Reworking a nanobody against a Novosphingobium PilZ domain protein

The starting design was a nanobody that sat against its target, a PilZ domain-containing protein from Novosphingobium, mainly through CDR3.

Target: MTTKSPQDIYELAAQEDRSAIRQRISIPAGFRASGTKGFQTAVRDLSLSGFSATAISRIPPRTMCWLTLPEMEALPARVIWWEDGLVGCAFEQLLNPTVLETVLARWRSQGSAPGN

Starting nanobody: EVQLVESGGGLVQPGGSLRLSCAASGRTSDIKSMAWFRQAPGQEREFVAGIDLVYGSTLYADSVRGRFTNSRDNSKNTLYLQMNSLRAEDTAVYYCAAGQYPIMTYRIPTSQFDYWGQGTLVTVSS

In silico complex, binder last:
Amino acid sequence: MTTKSPQDIYELAAQEDRSAIRQRISIPAGFRASGTKGFQTAVRDLSLSGFSATAISRIPPRTMCWLTLPEMEALPARVIWWEDGLVGCAFEQLLNPTVLETVLARWRSQGSAPGN
Amino acid sequence: EVQLVESGGGLVQPGGSLRLSCAASGRTSDIKSMAWFRQAPGQEREFVAGIDLVYGSTLYADSVRGRFTNSRDNSKNTLYLQMNSLRAEDTAVYYCAAGQYPIMTYRIPTSQFDYWGQGTLVTVSS
């Protein structure tokens, strides 16, 4: 299989890497909500369908936003929730699974507890 | 706009089983995720199990993994929670929740969900 459906890749990533990724992930990124100048932040959670990132100030749900991961073009998304200094967003289109794999591999810490 | 009604709660002995139902009505075509939360006395509402209606994935809290199963009927309007091997720690009011966005992250806060039921009590006691 040289290609897999986005749904298949999403299911696999969600099942195998969720807790390990959550403990280790901190990806520097640009974040901009519509109508603002944006800011640099850290992505704490990243999947094919969305992300969460540090955002000290509340950002209203349904706000259009853009995430710029290192060395990538801005990705359009929409704010879903804000809670406890985090903003959660859904991408307007699923990420390319190869892009997601590459980003996670680059930023995964060797010091996290993979067996935990 | 969307109404959620939980049912199936009750008193059960440790090791027993219950099946909770959540019937959704109203403008249900915009619902993209559904979940069960629970709240024990003196505790915060905590995530139990969720389903992403766009991508079909299910998620479970570690405390219930392997014992609880989310499912839907052939209709998207009813969510079930099959609870097996029940323990005293599972005693809580169980709430059904629904949201207009898919589940995108491993953190699943209550603010993800727009609509909430009134809850159904599950008591696990001898």
């Amino acid at each position: 299989m040289t290609t897999k459906s986005p749904q298949d890749i999403y299911e696999l990533a969600a099942q195998e890497d969720r807790s390990a990724i959550r403990q280790r992930i901190s990806i520097p990124a640009g974040f901009r909500a519509s109508g603002t100048k944006g800011f640099q932040t850290a992505v704490r959670d990243l999947s094919l369908s969305g992300f969460s990132a540090t955002a000290i100030s509340r950002i209203p749900p349904r706000t259009m936003c853009w995430l710029t991961l290192p060395e990538m073009e801005a990705l359009p998304a929409r704010v879903i929730w804000w809670e406890d200094g985090l903003v959660g967003c859904a991408f307007e289109q699923l990420l390319n699974p190869t892009v997601l794999e590459t980003v996670l591999a680059r930023w995964r810490s060797q010091g996290s507890a993979p067996g935990n | 706009e969307v109404q959620l009604v939980e049912s199936g709660g009750g008193l059960v002995q440790p090791g027993g089983s219950l099946r909770l139902s959540c019937a959704a009505s109203g403008r249900t075509s915009d619902i993209k995720s559904m979940a069960w939360f629970r709240q024990a006395p003196g505790q915060e509402r905590e995530f139990v199990a969720g389903i992403d209606l766009v991508y079909g994935s299910t998620l479970y809290a570690d405390s219930v993994r392997g014992r609880f199963t989310n499912s839907r009927d052939n209709s998207k309007n009813t969510l079930y929670l099959q609870m097996n091997s029940l323990r005293a720690e599972d005693t809580a009011v169980y709430y059904c929740a629904a949201g207009q966005y898919p589940i995108m992250t491993y953190r699943i806060p209550t603010s993800q969900f727009d609509y909430w039921g009134q809850g159904t009590l599950v008591t696990v006691s001898s």

Numbering is sequential along each chain, with no antibody scheme applied. The binder's Met104 lay against the target's Ser49, Gly50, Ile80, Cys89 and Ala90. Neighbouring CDR3 residues reached target Asp45, Trp81, Glu83 and Asp84, while CDR2 touched target Leu94. Every structure and binding effect here was computed, not measured.

1. The first round tried T105Y/S111R. The binder's Thr105 had rested on target Asp45 and Phe51, and its Ser111 had hydrogen-bonded to target Glu83. Predicted binding was weaker. The variant could not be placed reliably, so crowding by the larger side chains is only a guess.

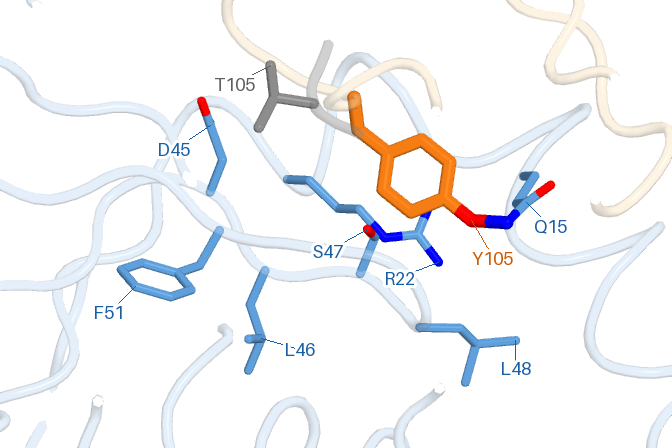
T105Y near target Asp45 and Phe51, with the old side chain gray, the new one orange and target residues blue. Here and below, any dashes link polar atoms that lie close in one sampled model; only those that persist from model to model count as bonds in the text.

2. M104I/R107M replaced the central methionine and an arginine that had salt-bridged to target Asp84 and touched Leu86. The pair was predicted to be tolerated, without a gain, and was not kept. Isoleucine reproduced the methionine's contacts, while binder Met107 only grazed the surface. A new backbone hydrogen bond from binder Ile103 to target Arg18 may have offset the lost salt bridge.

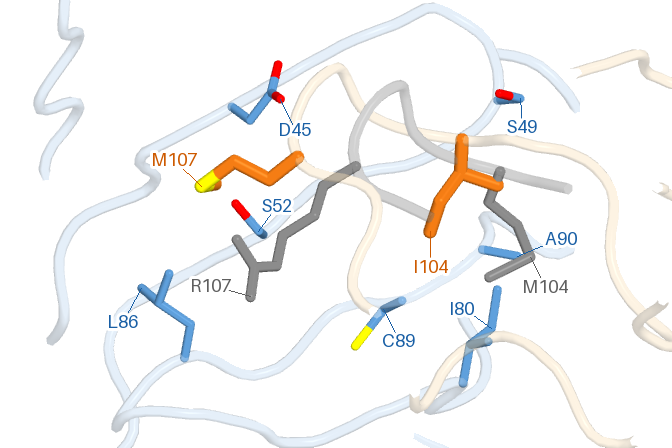
M104I/R107M with target Asp45, Ile80, Leu86 and Ala90.

3. D52W/Q100D changed two peripheral binder residues: Asp52 had no lasting contact, and Gln100 merely brushed target Arg62. The variant came out behind in the prediction. No dependable pose emerged to show which swap was responsible.

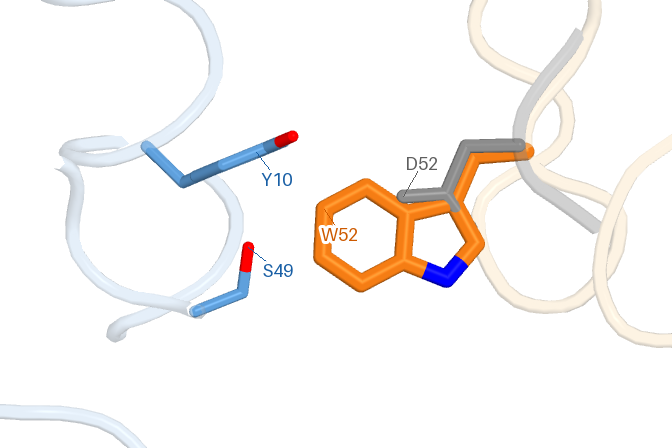
D52W laid onto the earlier pose, near target Tyr10 and Ser49.

4. Q100W/T105S altered the glutamine near target Arg62 and the threonine on target Asp45 and Phe51. Predicted binding was about level, so the starting sequence remained the working design. The tryptophan found no steady partner, while the serine hydrogen-bonded to target Asp45 and touched Trp81. The binder shifted and its Met104 lost a backbone bond to target Ser47, perhaps an even trade.

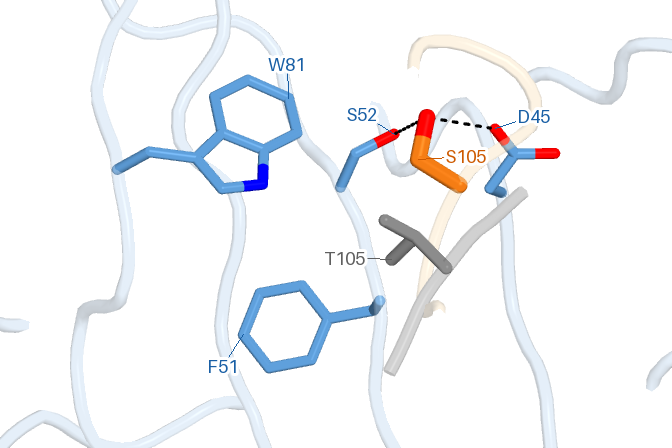
T105S among target Asp45, Phe51, Ser52 and Trp81.

5. Y101N removed a CDR3 ring that had lain against target Arg78 and Ile80. The modelled interface neither improved nor deteriorated, and the swap was dropped. Asparagine still reached target Ile80, suggesting that the ring's extra contact mattered little here.

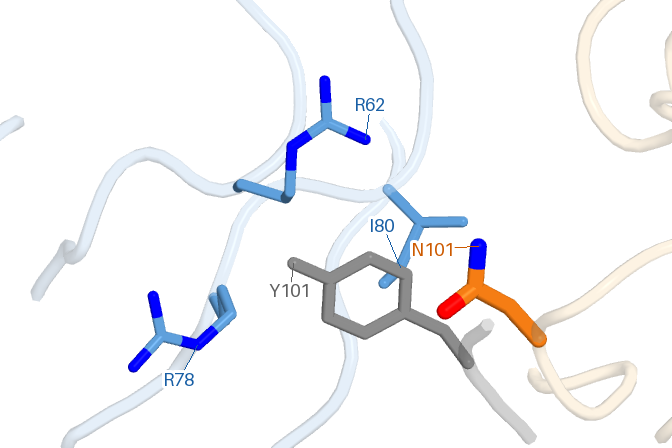
Y101N beside target Arg62, Arg78 and Ile80.

6. Y55L/Q100L replaced a CDR2 tyrosine that had touched target Tyr10, Ser49 and Leu94, plus the glutamine near target Arg62. The predicted gain was large, and this became the working design. The binder settled differently, with Leu55 on target Leu48, Val54 on target Leu94, Pro102 on target Ser49 and Thr105 on target Ser52. Binder Leu100 still hardly made contact. The smaller residue at 55 plausibly let CDR2 fit the hydrophobic patch, though neither swap was tested alone.

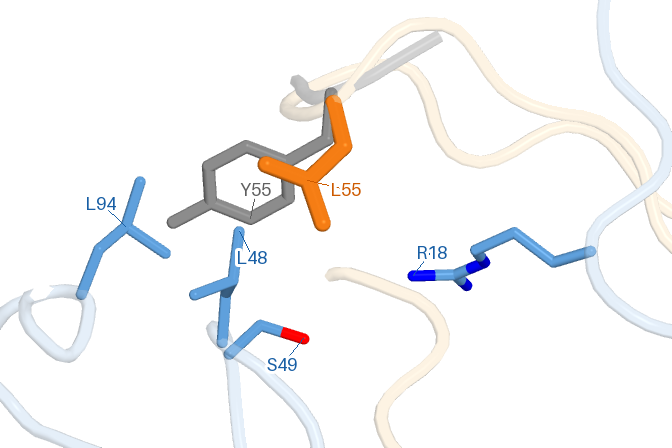
Y55L near target Leu48, Ser49 and Leu94, with the old binder laid onto the new pose.

7. S111H exchanged the CDR3 serine that had hydrogen-bonded to target Glu83. The modelled interface deteriorated. Histidine only skimmed target Ile80, Trp81 and Glu83, probably because its ring could not match the short hydroxyl's bonding geometry.

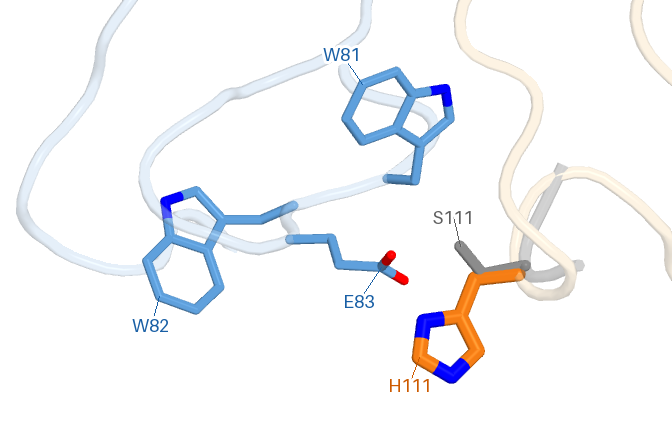
S111H beside target Trp81, Trp82 and Glu83.

8. Next came I103L/Y106G. Binder Ile103 had made a backbone bond to target Arg18. Binder Tyr106 had bonded to the backbone of target Arg18 and Ile21, covered Ser19 and Arg22, and held Asp45 through its own backbone. Predicted binding was far weaker. Leucine had no steady contact, glycine kept only faint ones, and binder Met104 lost its bond to target Ser47. Glycine's flexibility may have loosened the loop, although the leucine could share the blame.

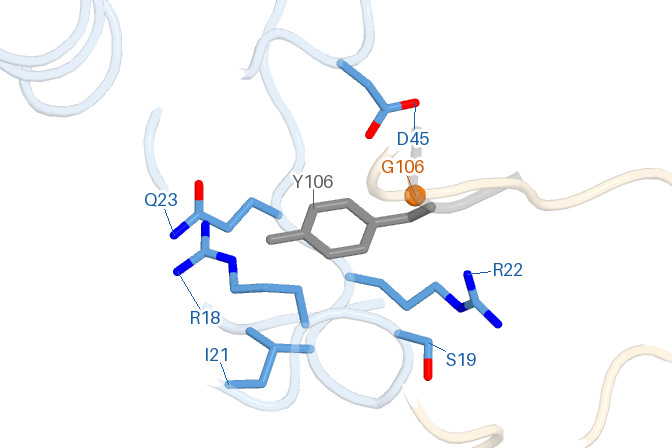
Y106G with target Arg18, Ile21, Arg22 and Asp45.

9. P102A/Y106W changed that same tyrosine and the proline resting on target Ser49. The result was a predicted loss. In a shifted pose, tryptophan kept contact with target Arg22 and Asp45 but lacked the tyrosine's bonds to Arg18 and Ile21, and alanine scarcely reached target Ser49. Losing proline's rigidity may also have contributed.

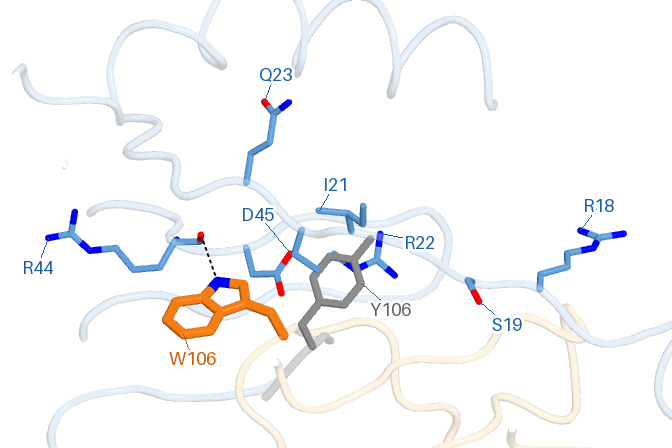
Y106W near target Arg18, Ile21, Arg22 and Asp45.

10. I103V shortened the CDR3 residue whose backbone had bonded to target Arg18. It came out behind the working design in the prediction. The pose moved, and valine lay on target Ser49, Gly50, Ile80 and Ala90. That was the patch binder Met104 had been using, so the loop may have been seated less favorably.

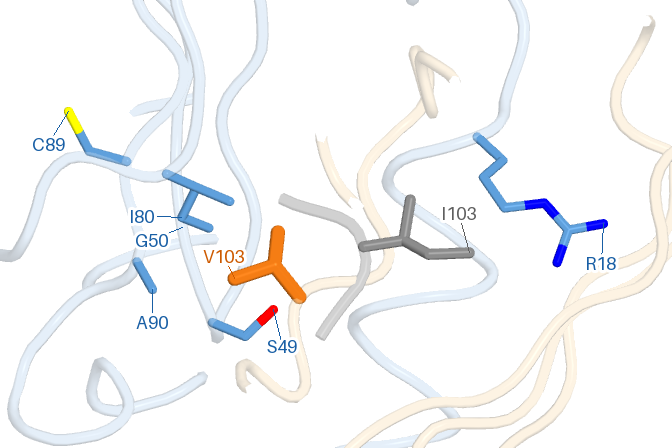
I103V with target Arg18, Ser49, Ile80 and Ala90.

11. D52N/L55F altered CDR2, where binder Asp52 by now formed a salt bridge with target Arg18 and binder Leu55 sat on target Leu48. The pair was predicted to be damaging. Asparagine made only glancing contacts, while phenylalanine spread across target Gln7, Glu11, Leu48 and Leu94. The binder moved and its Val54 left target Leu94, possibly displaced by the larger ring.

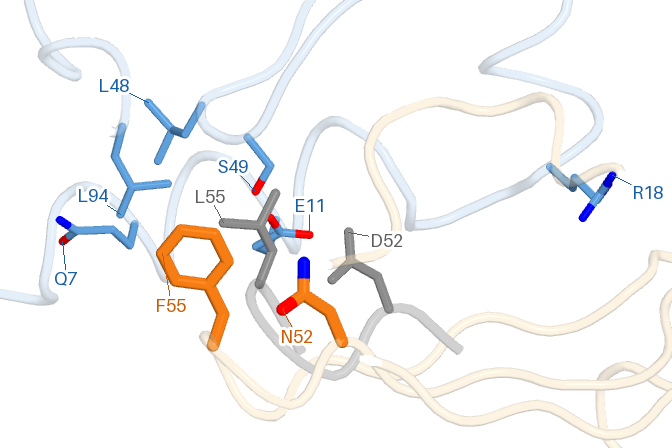
D52N/L55F among target Glu11, Arg18, Leu48 and Leu94.

12. L55F/T105R enlarged the leucine on target Leu48 and the threonine against target Asp45, Phe51 and Ser52. The predicted loss was large, and no trustworthy pose was found. Arginine might seem suited to the nearby aspartate, but both bulky replacements at 105 coincided with an uncertain pose. That suggested limited room, though each came with a second swap.

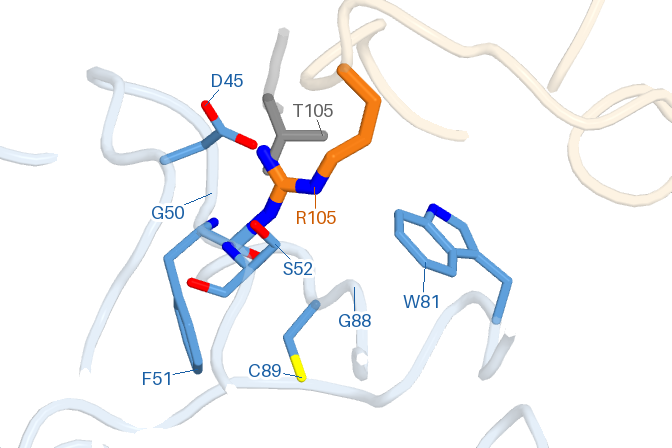
T105R near target Asp45, Phe51, Ser52 and Trp81.

13. M104D/R107I replaced the methionine on the patch around target Ile80 and Ala90, and the arginine that had leaned on target Trp81 and paired with Asp84. The modelled interface deteriorated sharply. In a changed pose, aspartate left the patch and hydrogen-bonded to target Ser47 and Ser49. Isoleucine still touched target Trp81 but could form no salt bridge. The new polar bonds apparently did not repay the lost hydrophobic packing and charge pairing.

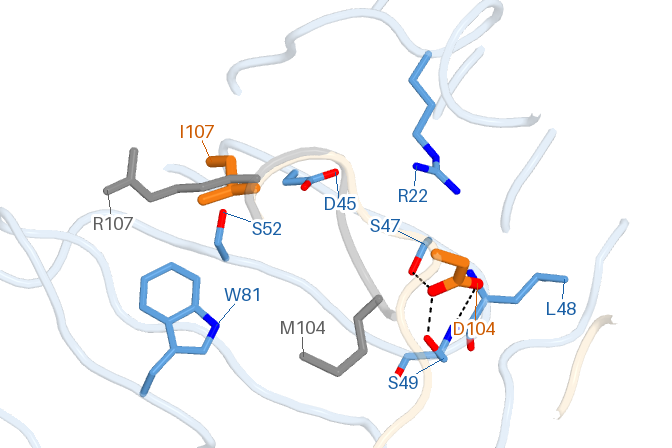
M104D/R107I near target Asp45, Ser47, Ser49 and Trp81, with the old binder laid onto the new pose.

14. L59N changed a CDR2 leucine that had rested against target Arg18. The swap was predicted to be advantageous and joined the working design. Asparagine only brushed target Ser19, so the contacts did not explain the gain.

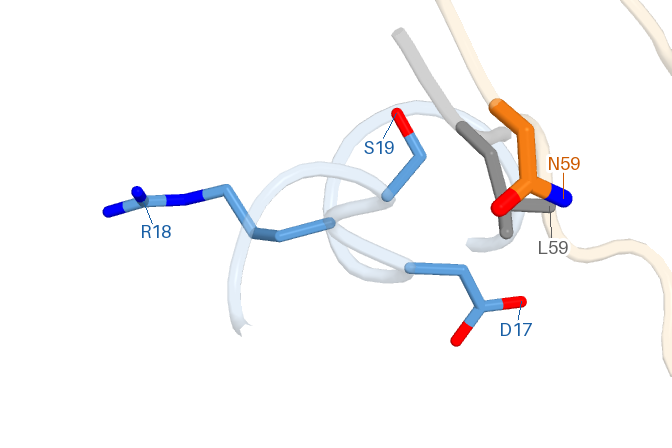
L59N beside target Asp17, Arg18 and Ser19.

15. D52N/Y106N followed. In the current pose, binder Asp52 had no steady partner, while binder Tyr106 bonded to target Ile21 and Asp45. Predicted binding was stronger, and both swaps were carried forward. Binder Asn52 hydrogen-bonded to target Ser49, binder Asn106 kept the backbone bond to target Asp45, and the binder's Met104 and Gln112 gained contact with target Trp81. The ring at 106 thus seemed dispensable here. D52N had also been part of the predicted loss in round 11, so any benefit probably depended on its surroundings.

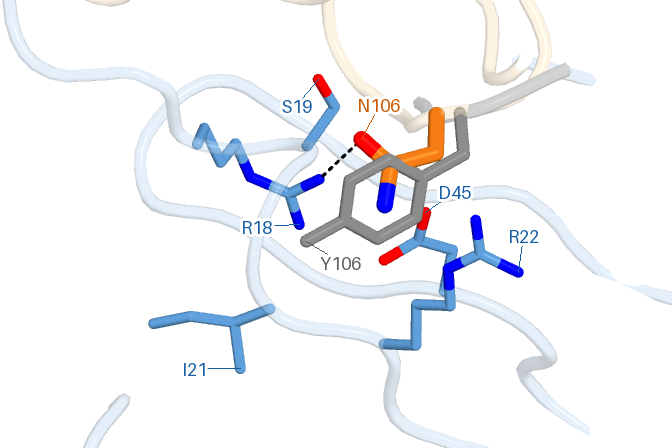
Y106N with target Arg18, Ile21, Arg22 and Asp45.

16. N52H replaced the asparagine that had hydrogen-bonded to target Ser49. This variant came out behind in the prediction. Histidine kept the bond, but the pose shifted and binder Val54 lost target Leu94, suggesting that the ring disturbed CDR2 packing.

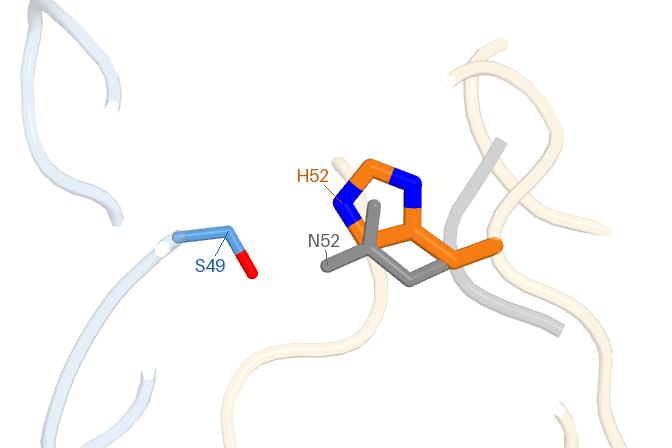
N52H beside target Ser49.

The best design overall came from round 15 and carried D52N/Y55L/L59N/Q100L/Y106N. It came out far ahead of the start in the prediction, with a confidently modelled interface.

Final nanobody: EVQLVESGGGLVQPGGSLRLSCAASGRTSDIKSMAWFRQAPGQEREFVAGINLVLGSTNYADSVRGRFTNSRDNSKNTLYLQMNSLRAEDTAVYYCAAGLYPIMTNRIPTSQFDYWGQGTLVTVSS

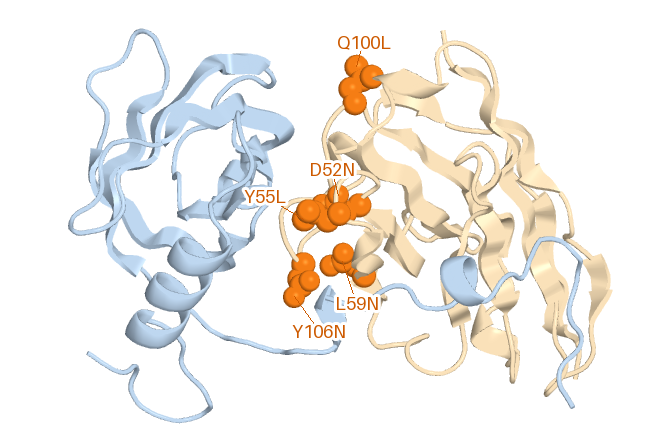
The whole final complex, with the target pale blue, the binder pale orange and side chains that differ from the start as orange spheres.

The predictions favor a binder anchored by a hydrophobic residue at 104, methionine or possibly isoleucine, on the patch around target Ile80 and Ala90. Backbone bonds from binder 104 to target Ser47 and from binder 106 to target Asp45 flank that anchor. Elsewhere in CDR3, they favor keeping Pro102 and Ile103, a small hydroxyl residue at 105, and serine at 111 for target Glu83. Binder Arg107 suits target Trp81 and Asp84, though its salt bridge appeared replaceable. In CDR2, they favor compact aliphatic residues at 54 and 55 against target Leu48 and Leu94, with asparagines at 52 and 59.

The changes to avoid, on these predictions, are a negative charge at 104, bulk at 105 or 111, glycine at 106, and aromatic rings at 52 or 55. Most of these were tried only in pairs, so the warnings are firmest for the single swaps S111H, I103V and N52H.